User: The target is DNA gyrase/topoisomerase IV subunit A from Rhodococcus.

Target sequence: MTSDQEQRLAILEAVQWAVDHPLDLVRIATDSDTESDAVSAIMRQSGLTEWQSEFCLSMPFRRLMRKNREQLAAELREVRKSMGQD

Starting nanobody, numbered sequentially: QVQLQESGGGTVQPGGSLKLSCSAAPELISSIIIMGWFRQAPGQEREFVAGIFWKSGSAYYADSVKGRFTISRDNAMNAVYLQMNSVKAEDTAVYYCAAAVVIEDGGLFTYYNYWGQGTQVTVSS

Here is the predicted structure of the unmutated complex.
Amino acid sequence: MTSDQEQRLAILEAVQWAVDHPLDLVRIATDSDTESDAVSAIMRQSGLTEWQSEFCLSMPFRRLMRKNREQLAAELREVRKSMGQD
Amino acid sequence: QVQLQESGGGTVQPGGSLKLSCSAAPELISSIIIMGWFRQAPGQEREFVAGIFWKSGSAYYADSVKGRFTISRDNAMNAVYLQMNSVKAEDTAVYYCAAAVVIEDGGLFTYYNYWGQGTQVTVSS
Repeated sequence: MTSDQEQRLAILEAVQWAVDHPLDLVRIATDSDTESDAVSAIMRQSGLTEWQSEFCLSMPFRRLMRKNREQLAAELREVRKSMGQD
Repeated sequence: QVQLQESGGGTVQPGGSLKLSCSAAPELISSIIIMGWFRQAPGQEREFVAGIFWKSGSAYYADSVKGRFTISRDNAMNAVYLQMNSVKAEDTAVYYCAAAVVIEDGGLFTYYNYWGQGTQVTVSS
């Protein structure tokens, strides 16, 4: 069973990986011939699931900006607290 | 006003099929990353069922429905569908359409931030 909060957590974890590894994400994108190849490469480097890896490619690039880091951290803390994981 | 609208709910026998639809308001379309379906049975937490990436069409599923349900999209109708096959009593729930929509302020990383009103699916003999 995957609750609303588990899905939200999974998305935020994908964003967190992308924010922590922006140069790897860009390199994967520029080196890949297809979206499928890029998704597979992200999975190998991150350990994320297939759909989480697709999310890394699908989110707006501006989400990687440094100014968003505190909000991302706050949302991660909030969702983890609501699930009893902090 | 109404941003996501579900339809297609009803009563179906075990082993039967039912197709749910969800339309998105035109102003949301350019900002949708994922559209998907969640469900909630009485006394239970709402759970994920299926999602589809709007631009690529890549779909993913909860283990409990994999192989039985198929999510699809129709770009021309701004809609997603949930084809429910081989339904079981455990599939009885209110089904909610949801979307992960990009917004610029106040909840930048709050995903599955748009929700429909829900449509009832009842699996009964």

Every structure and change in binding here is a prediction, not a measurement.

In the binder's CDR3, Y111 rests against the target's I11 and F55. Would you expect a stronger or weaker binder with Y111K?

Model: Much weaker, by prediction. Lysine leaves both residues and lies against the target's R8. It probably suffers from abandoning a hydrophobic patch and putting one positive charge beside another. The starting design remains the baseline.

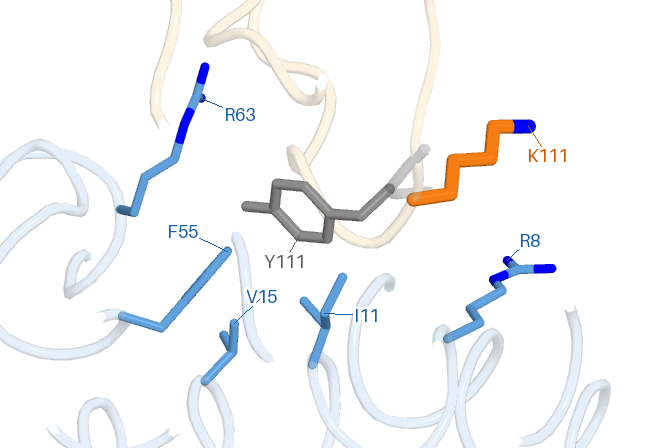
Y111K near target R8, I11 and F55, with the old side chain gray, the new one orange and target residues blue. Throughout, dashed lines are the polar contacts of just the one model drawn; some don't hold up in repeat predictions, and the text doesn't count them.

User: I33, in CDR1, touches the target's F55 and M59. Which way does predicted affinity move with I33P?

Model: Sharply downward, and no reliable bound structure emerges. Proline restricts the backbone and may distort CDR1, but there are no contacts to check that against.

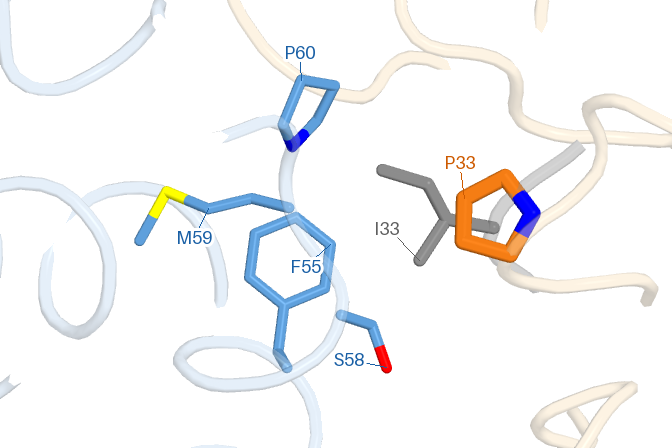
I33P beside target F55, M59 and P60.

User: F109, in CDR3, spans the target's L12, V15, R63, N68, Q71, L72 and E75, and its backbone hydrogen-bonds to E75. What does F109M do?

Model: It weakens predicted binding. Methionine keeps only N68 and L72. The likely cost is that no other binder residue takes over the surface the ring vacates.

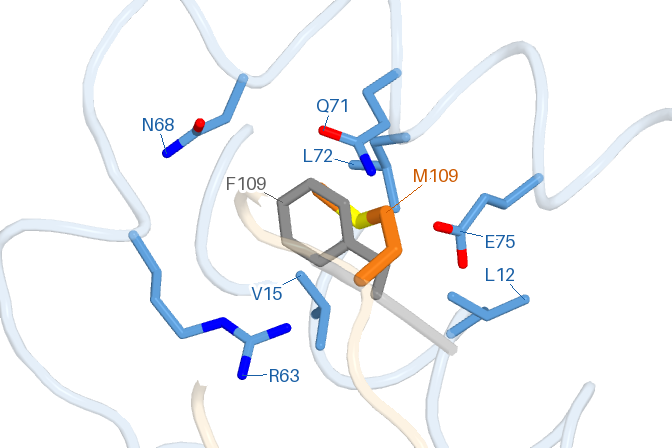
F109M among target L12, V15, N68, L72 and E75.

User: Y112, also in CDR3, lies on the target's I11. Is the binder stronger or weaker with Y112W?

Model: Far weaker in the prediction. Tryptophan only grazes Q7 and I11, and hydrogen bonds to the target's D4, E54 and R63 disappear elsewhere. Such scattered losses suggest that tyrosine's particular shape helps seat the whole binder.

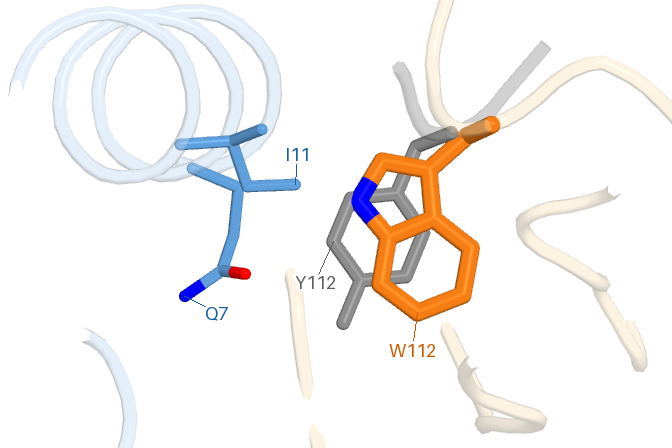
Y112W next to target Q7 and I11.

User: In CDR2, Y60 leans on the target's W51. Where does affinity go with Y60H?

Model: Upward, as modelled, so this becomes the baseline. Histidine still meets W51, while the binder's Y111 now touches the target's Q7 and hydrogen-bonds to D4, including its backbone. A few packing contacts elsewhere are lost. The smaller ring may let the binder settle more favorably.

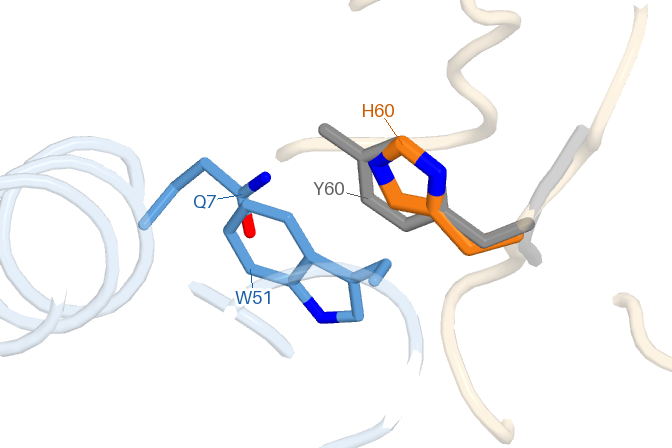
Y60H with target Q7 and W51.

User: In this baseline's CDR3, I103 has no lasting target contact, and F109 touches the target's L12, V15 and E75. What does I103V+F109P do?

Model: It strengthens computed binding, and both substitutions join the baseline. V103's backbone hydrogen-bonds to the target's R63, and P109 sits on M59. The binder's L108 gives up Q71 but gains V15, V19 and R63. The loop seems to rearrange so that leucine takes over some of the ring's hydrophobic work, though neither substitution can be credited alone.

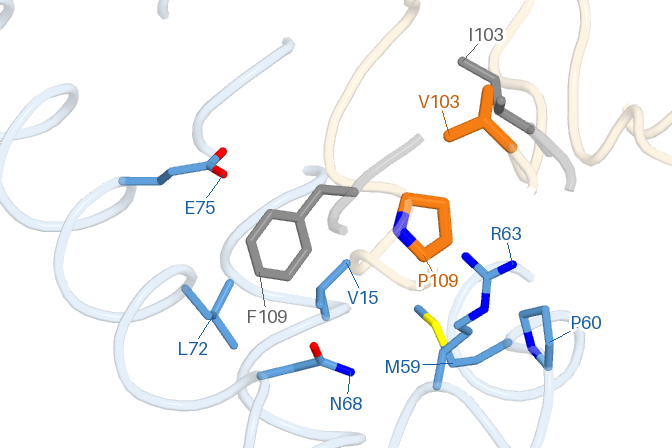
I103V+F109P near target V15, M59 and R63.

User: P109 touches the target's M59, while its neighbor T110 covers L12, V15 and E75 and hydrogen-bonds to E75. Stronger or weaker with P109L+T110W?

Model: Neither; predicted binding is comparable, and the baseline stays. L109 reaches the target's R63 and Q71. W110 keeps L12 and V15 and adds N68, but loses the E75 bond. New packing may offset what is lost.

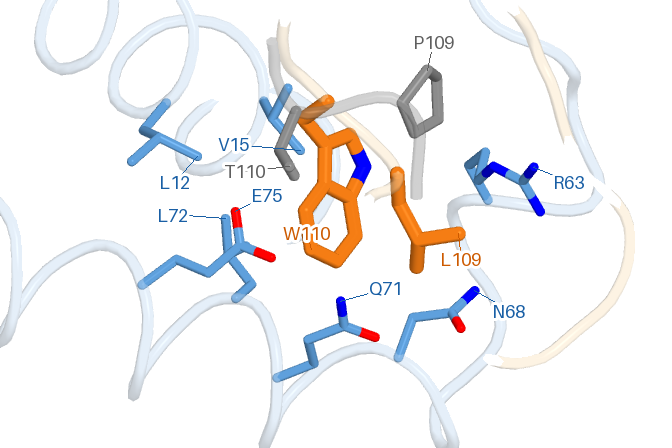
P109L+T110W with target L12, V15, R63, N68 and Q71.

User: The binder's H60 sits against the target's W51. Which direction does affinity take with the reversion H60Y?

Model: Steeply downward, according to the prediction. Tyrosine also touches W51, and the binder's P109 loses the target's M59. The contacts hardly explain so large a drop, but histidine is again preferred, now with a different CDR3.

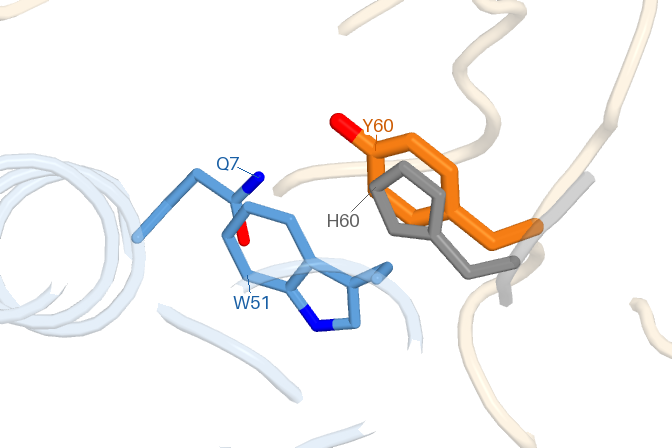
H60Y beside target Q7 and W51.

User: The binder's Y111 now lies along the target's D4, Q7, R8 and I11, hydrogen-bonding to D4. What does Y111P do?

Model: It greatly weakens predicted binding. Proline touches R8, I11 and L12 but makes no bond to D4, and the binder's L108 loses the target's V15, V19 and R63. Proline probably lacks the reach for this site and also disturbs the loop.

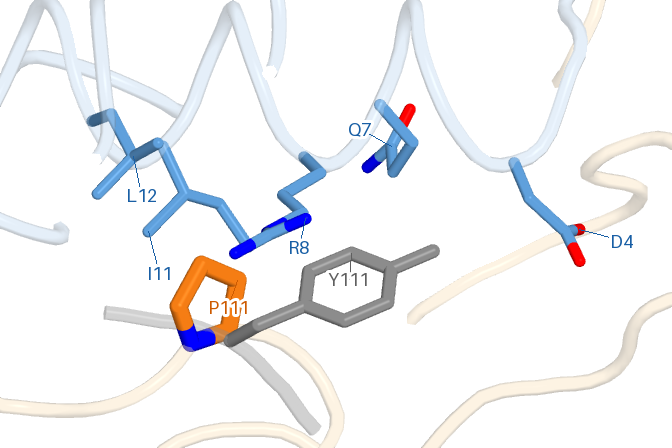
Y111P along target D4, Q7, R8, I11 and L12.

User: Take P109L alone, again replacing the proline that touches the target's M59. Stronger or weaker?

Model: Neither, as computed, so proline stays. Leucine rests on the target's F55 instead. One modest hydrophobic contact apparently stands in for another, which suggests that proline's rigidity is not essential here.

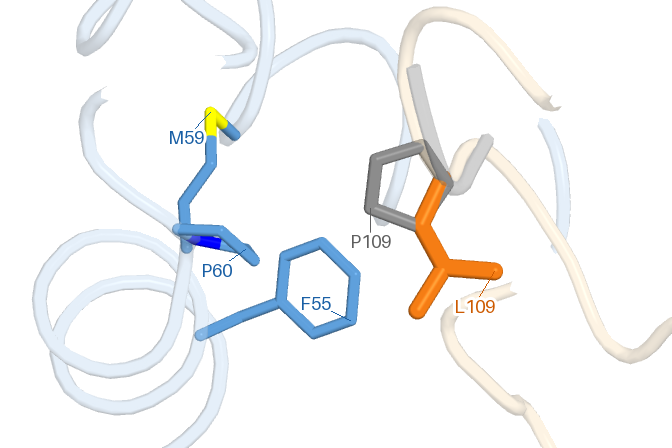
P109L near target F55, M59 and P60.

User: The binder's T110 covers the target's L12 and V15 and hydrogen-bonds to E75. Which way does affinity move with T110V?

Model: Downward in the model. Valine is similar in size but has no hydroxyl, and it leaves all three residues for the target's F55. The binder's L108 also loses V19 and L72. Tryptophan was tolerated alongside P109L without the E75 bond, so leaving L12 and V15 may matter more than losing the bond itself.

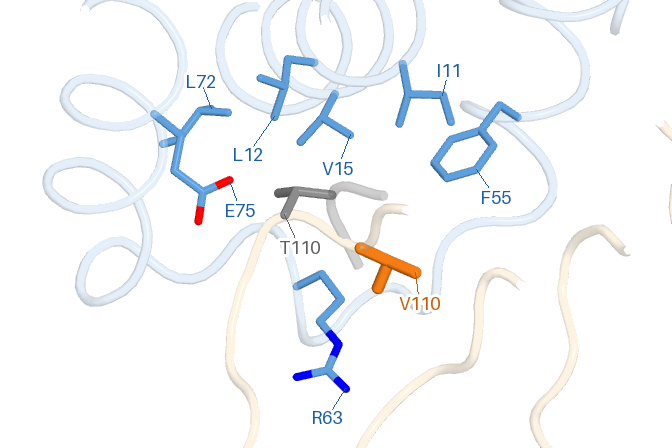
T110V with target L12, V15, F55 and E75.

User: F53, in CDR2, contacts the target's W51, E54 and F55, and the binder's Y112 touches I11. What does F53Y+Y112N do?

Model: It severely weakens predicted binding, leaving no trustworthy arrangement of the complex. The added hydroxyl might crowd the aromatic patch, or asparagine might be too small and polar to replace tyrosine. This step cannot separate the two.

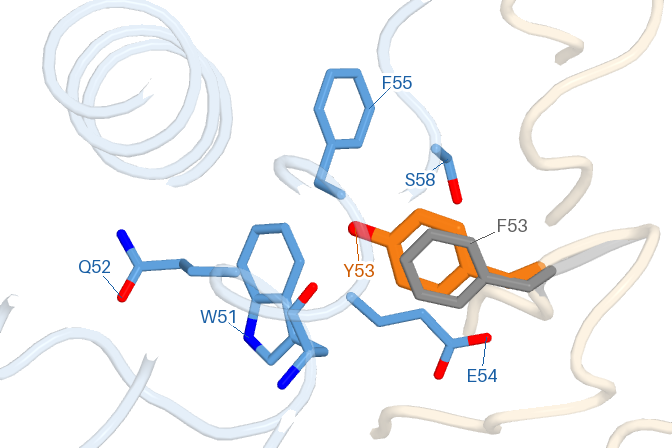
F53Y near target W51, E54 and F55, with the variant laid onto the baseline's pose.

User: G107, in CDR3, hydrogen-bonds through its backbone to the target's R63. Would G107H give a stronger or weaker binder?

Model: Weaker, by prediction. Histidine finds no consistent contact, the binder's V103 also loses its bond to R63, and L108 leaves the target's V15 and V19. Glycine probably permits a backbone shape that holds this stretch in place.

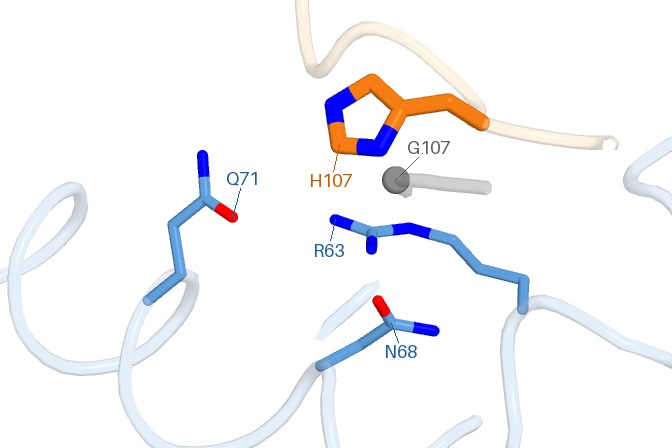
G107H near target R63, N68 and Q71.

User: Back at the binder's Y112, on the target's I11, where does affinity go with Y112L?

Model: Far downward, as modelled. Leucine makes no stable contact, and the binder shifts. Its framework R46 loses a salt bridge and backbone bond to the target's D4, F48 loses a backbone bond to T2, and its E45 ends up near the like-charged target E6. Hydrophobicity alone seems insufficient to replace this tyrosine.

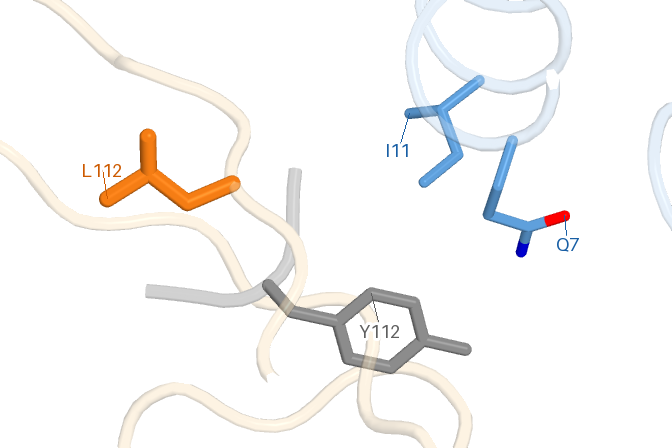
Y112L beside target Q7 and I11.

User: What does H60V do, replacing the binder's ring against the target's W51?

Model: It weakens computed binding greatly. Valine still touches W51, but the binder's L108 loses the target's V19 and L72, and P109 loses M59. All three side chains tried here reach W51, so histidine's advantage may lie in its compact, flat, polar ring rather than mere contact.

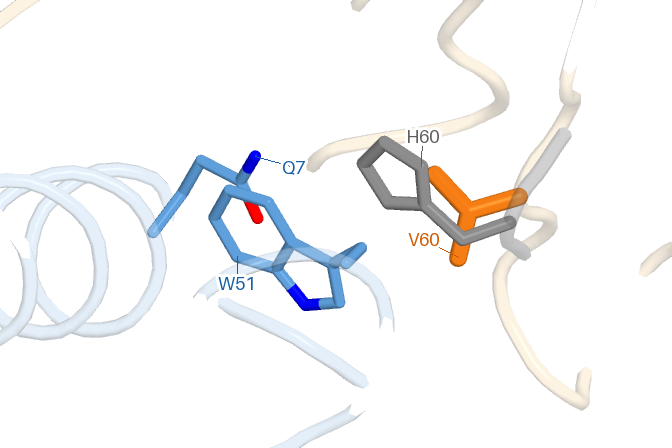
H60V with target Q7 and W51.

User: In CDR3, D105 just brushes the target's R63, while Y111 bonds to D4 and lies along Q7, R8 and I11. Stronger or weaker with D105T+Y111F?

Model: Much weaker in the prediction. T105 has no persistent contact, and F111 keeps only Q7 and R8. Removing the hydroxyl plausibly costs the D4 bonds, but removing a negative charge near R63 could also contribute.

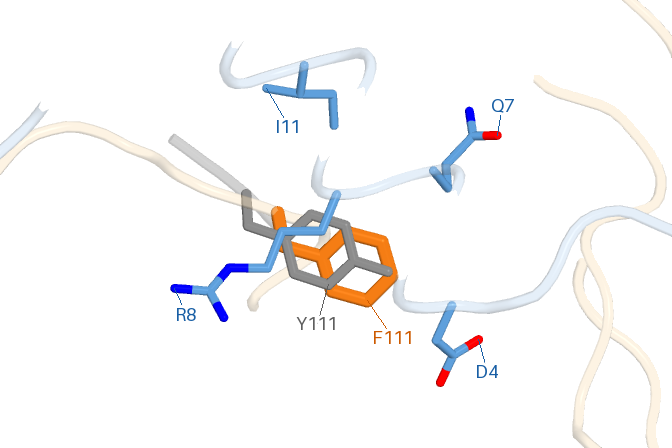
Y111F with target D4, Q7, R8 and I11.

User: A100, in CDR3, makes no regular contact with the target. Which way does affinity move with A100L?

Model: Upward, as predicted, and this becomes the baseline. Leucine reaches the target's I11 and F55, and the binder's P109 adds R63. The longer side chain probably fills a hydrophobic gap that alanine leaves open.

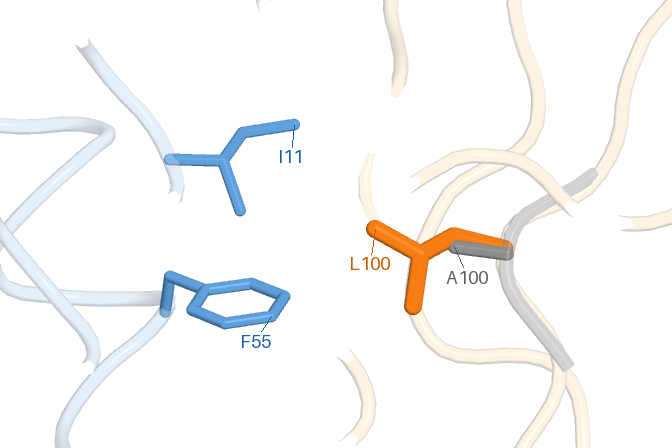
A100L with target I11 and F55.

User: I34, in CDR1, rests on the target's F55, and the binder's Y112 on I11. What does I34R+Y112I do?

Model: It sharply weakens predicted binding, with no dependable model of the complex. Arginine would bring charge to a hydrophobic patch, and isoleucine removes a tyrosine that has been hard to replace. Either could be responsible.

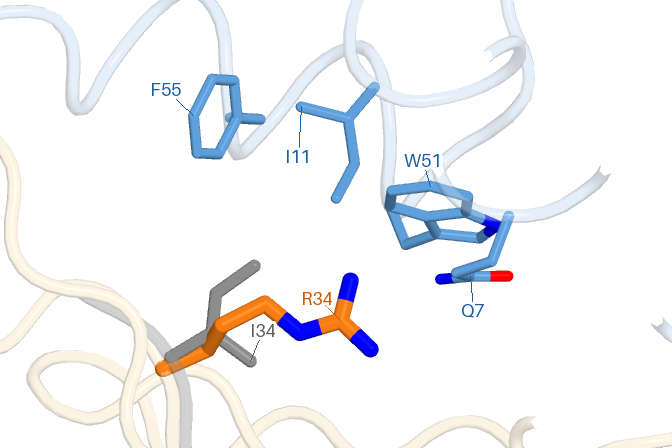
I34R near target I11, W51 and F55, with the variant laid onto the baseline's pose.

User: Which design comes out best, and what does this target want from a binder?

Model: The best carries Y60H+A100L+I103V+F109P. It is predicted to bind far better than the start, with a confidently modelled interface.

Its sequence: QVQLQESGGGTVQPGGSLKLSCSAAPELISSIIIMGWFRQAPGQEREFVAGIFWKSGSAHYADSVKGRFTISRDNAMNAVYLQMNSVKAEDTAVYYCAALVVVEDGGLPTYYNYWGQGTQVTVSS

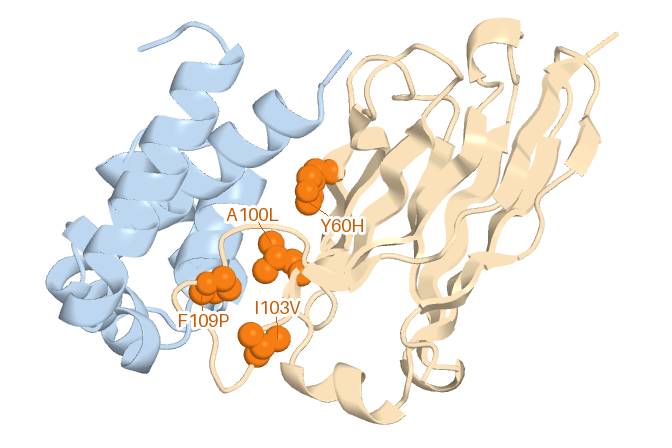
The final complex, with the target pale blue, the binder pale orange and side chains that differ from the start as orange spheres.

The predictions favor hydrophobic cover for the target's I11 and F55, supplied by the binder's I33, I34, F53 and L100. Against the target's W51, they favor histidine at binder position 60 over tyrosine or valine. They also favor tyrosine at both 111 and 112: the first lies along the helix and bonds to the target's D4, while the second seems to steady the binder despite touching only I11.

Around the target's R63, the favored CDR3 offers backbone hydrogen bonds from V103 and G107. Its L108 spreads over the target's V15, V19 and L72, and T110 covers L12 and V15 while bonding to E75. Position 109 accepts proline or leucine in this arrangement.

The binder's R46 and F48 hold the target's D4 and T2, and its S56 and S58 bond to E54, though no substitution tests these directly.

The predictions argue against replacing either CDR3 tyrosine, putting proline at 33 or valine at 110, or swapping the glycine at 107 for a bulky residue. Several of these changes also pull L108 off its hydrophobic patch, so a substitution is best judged by its effect on the whole loop.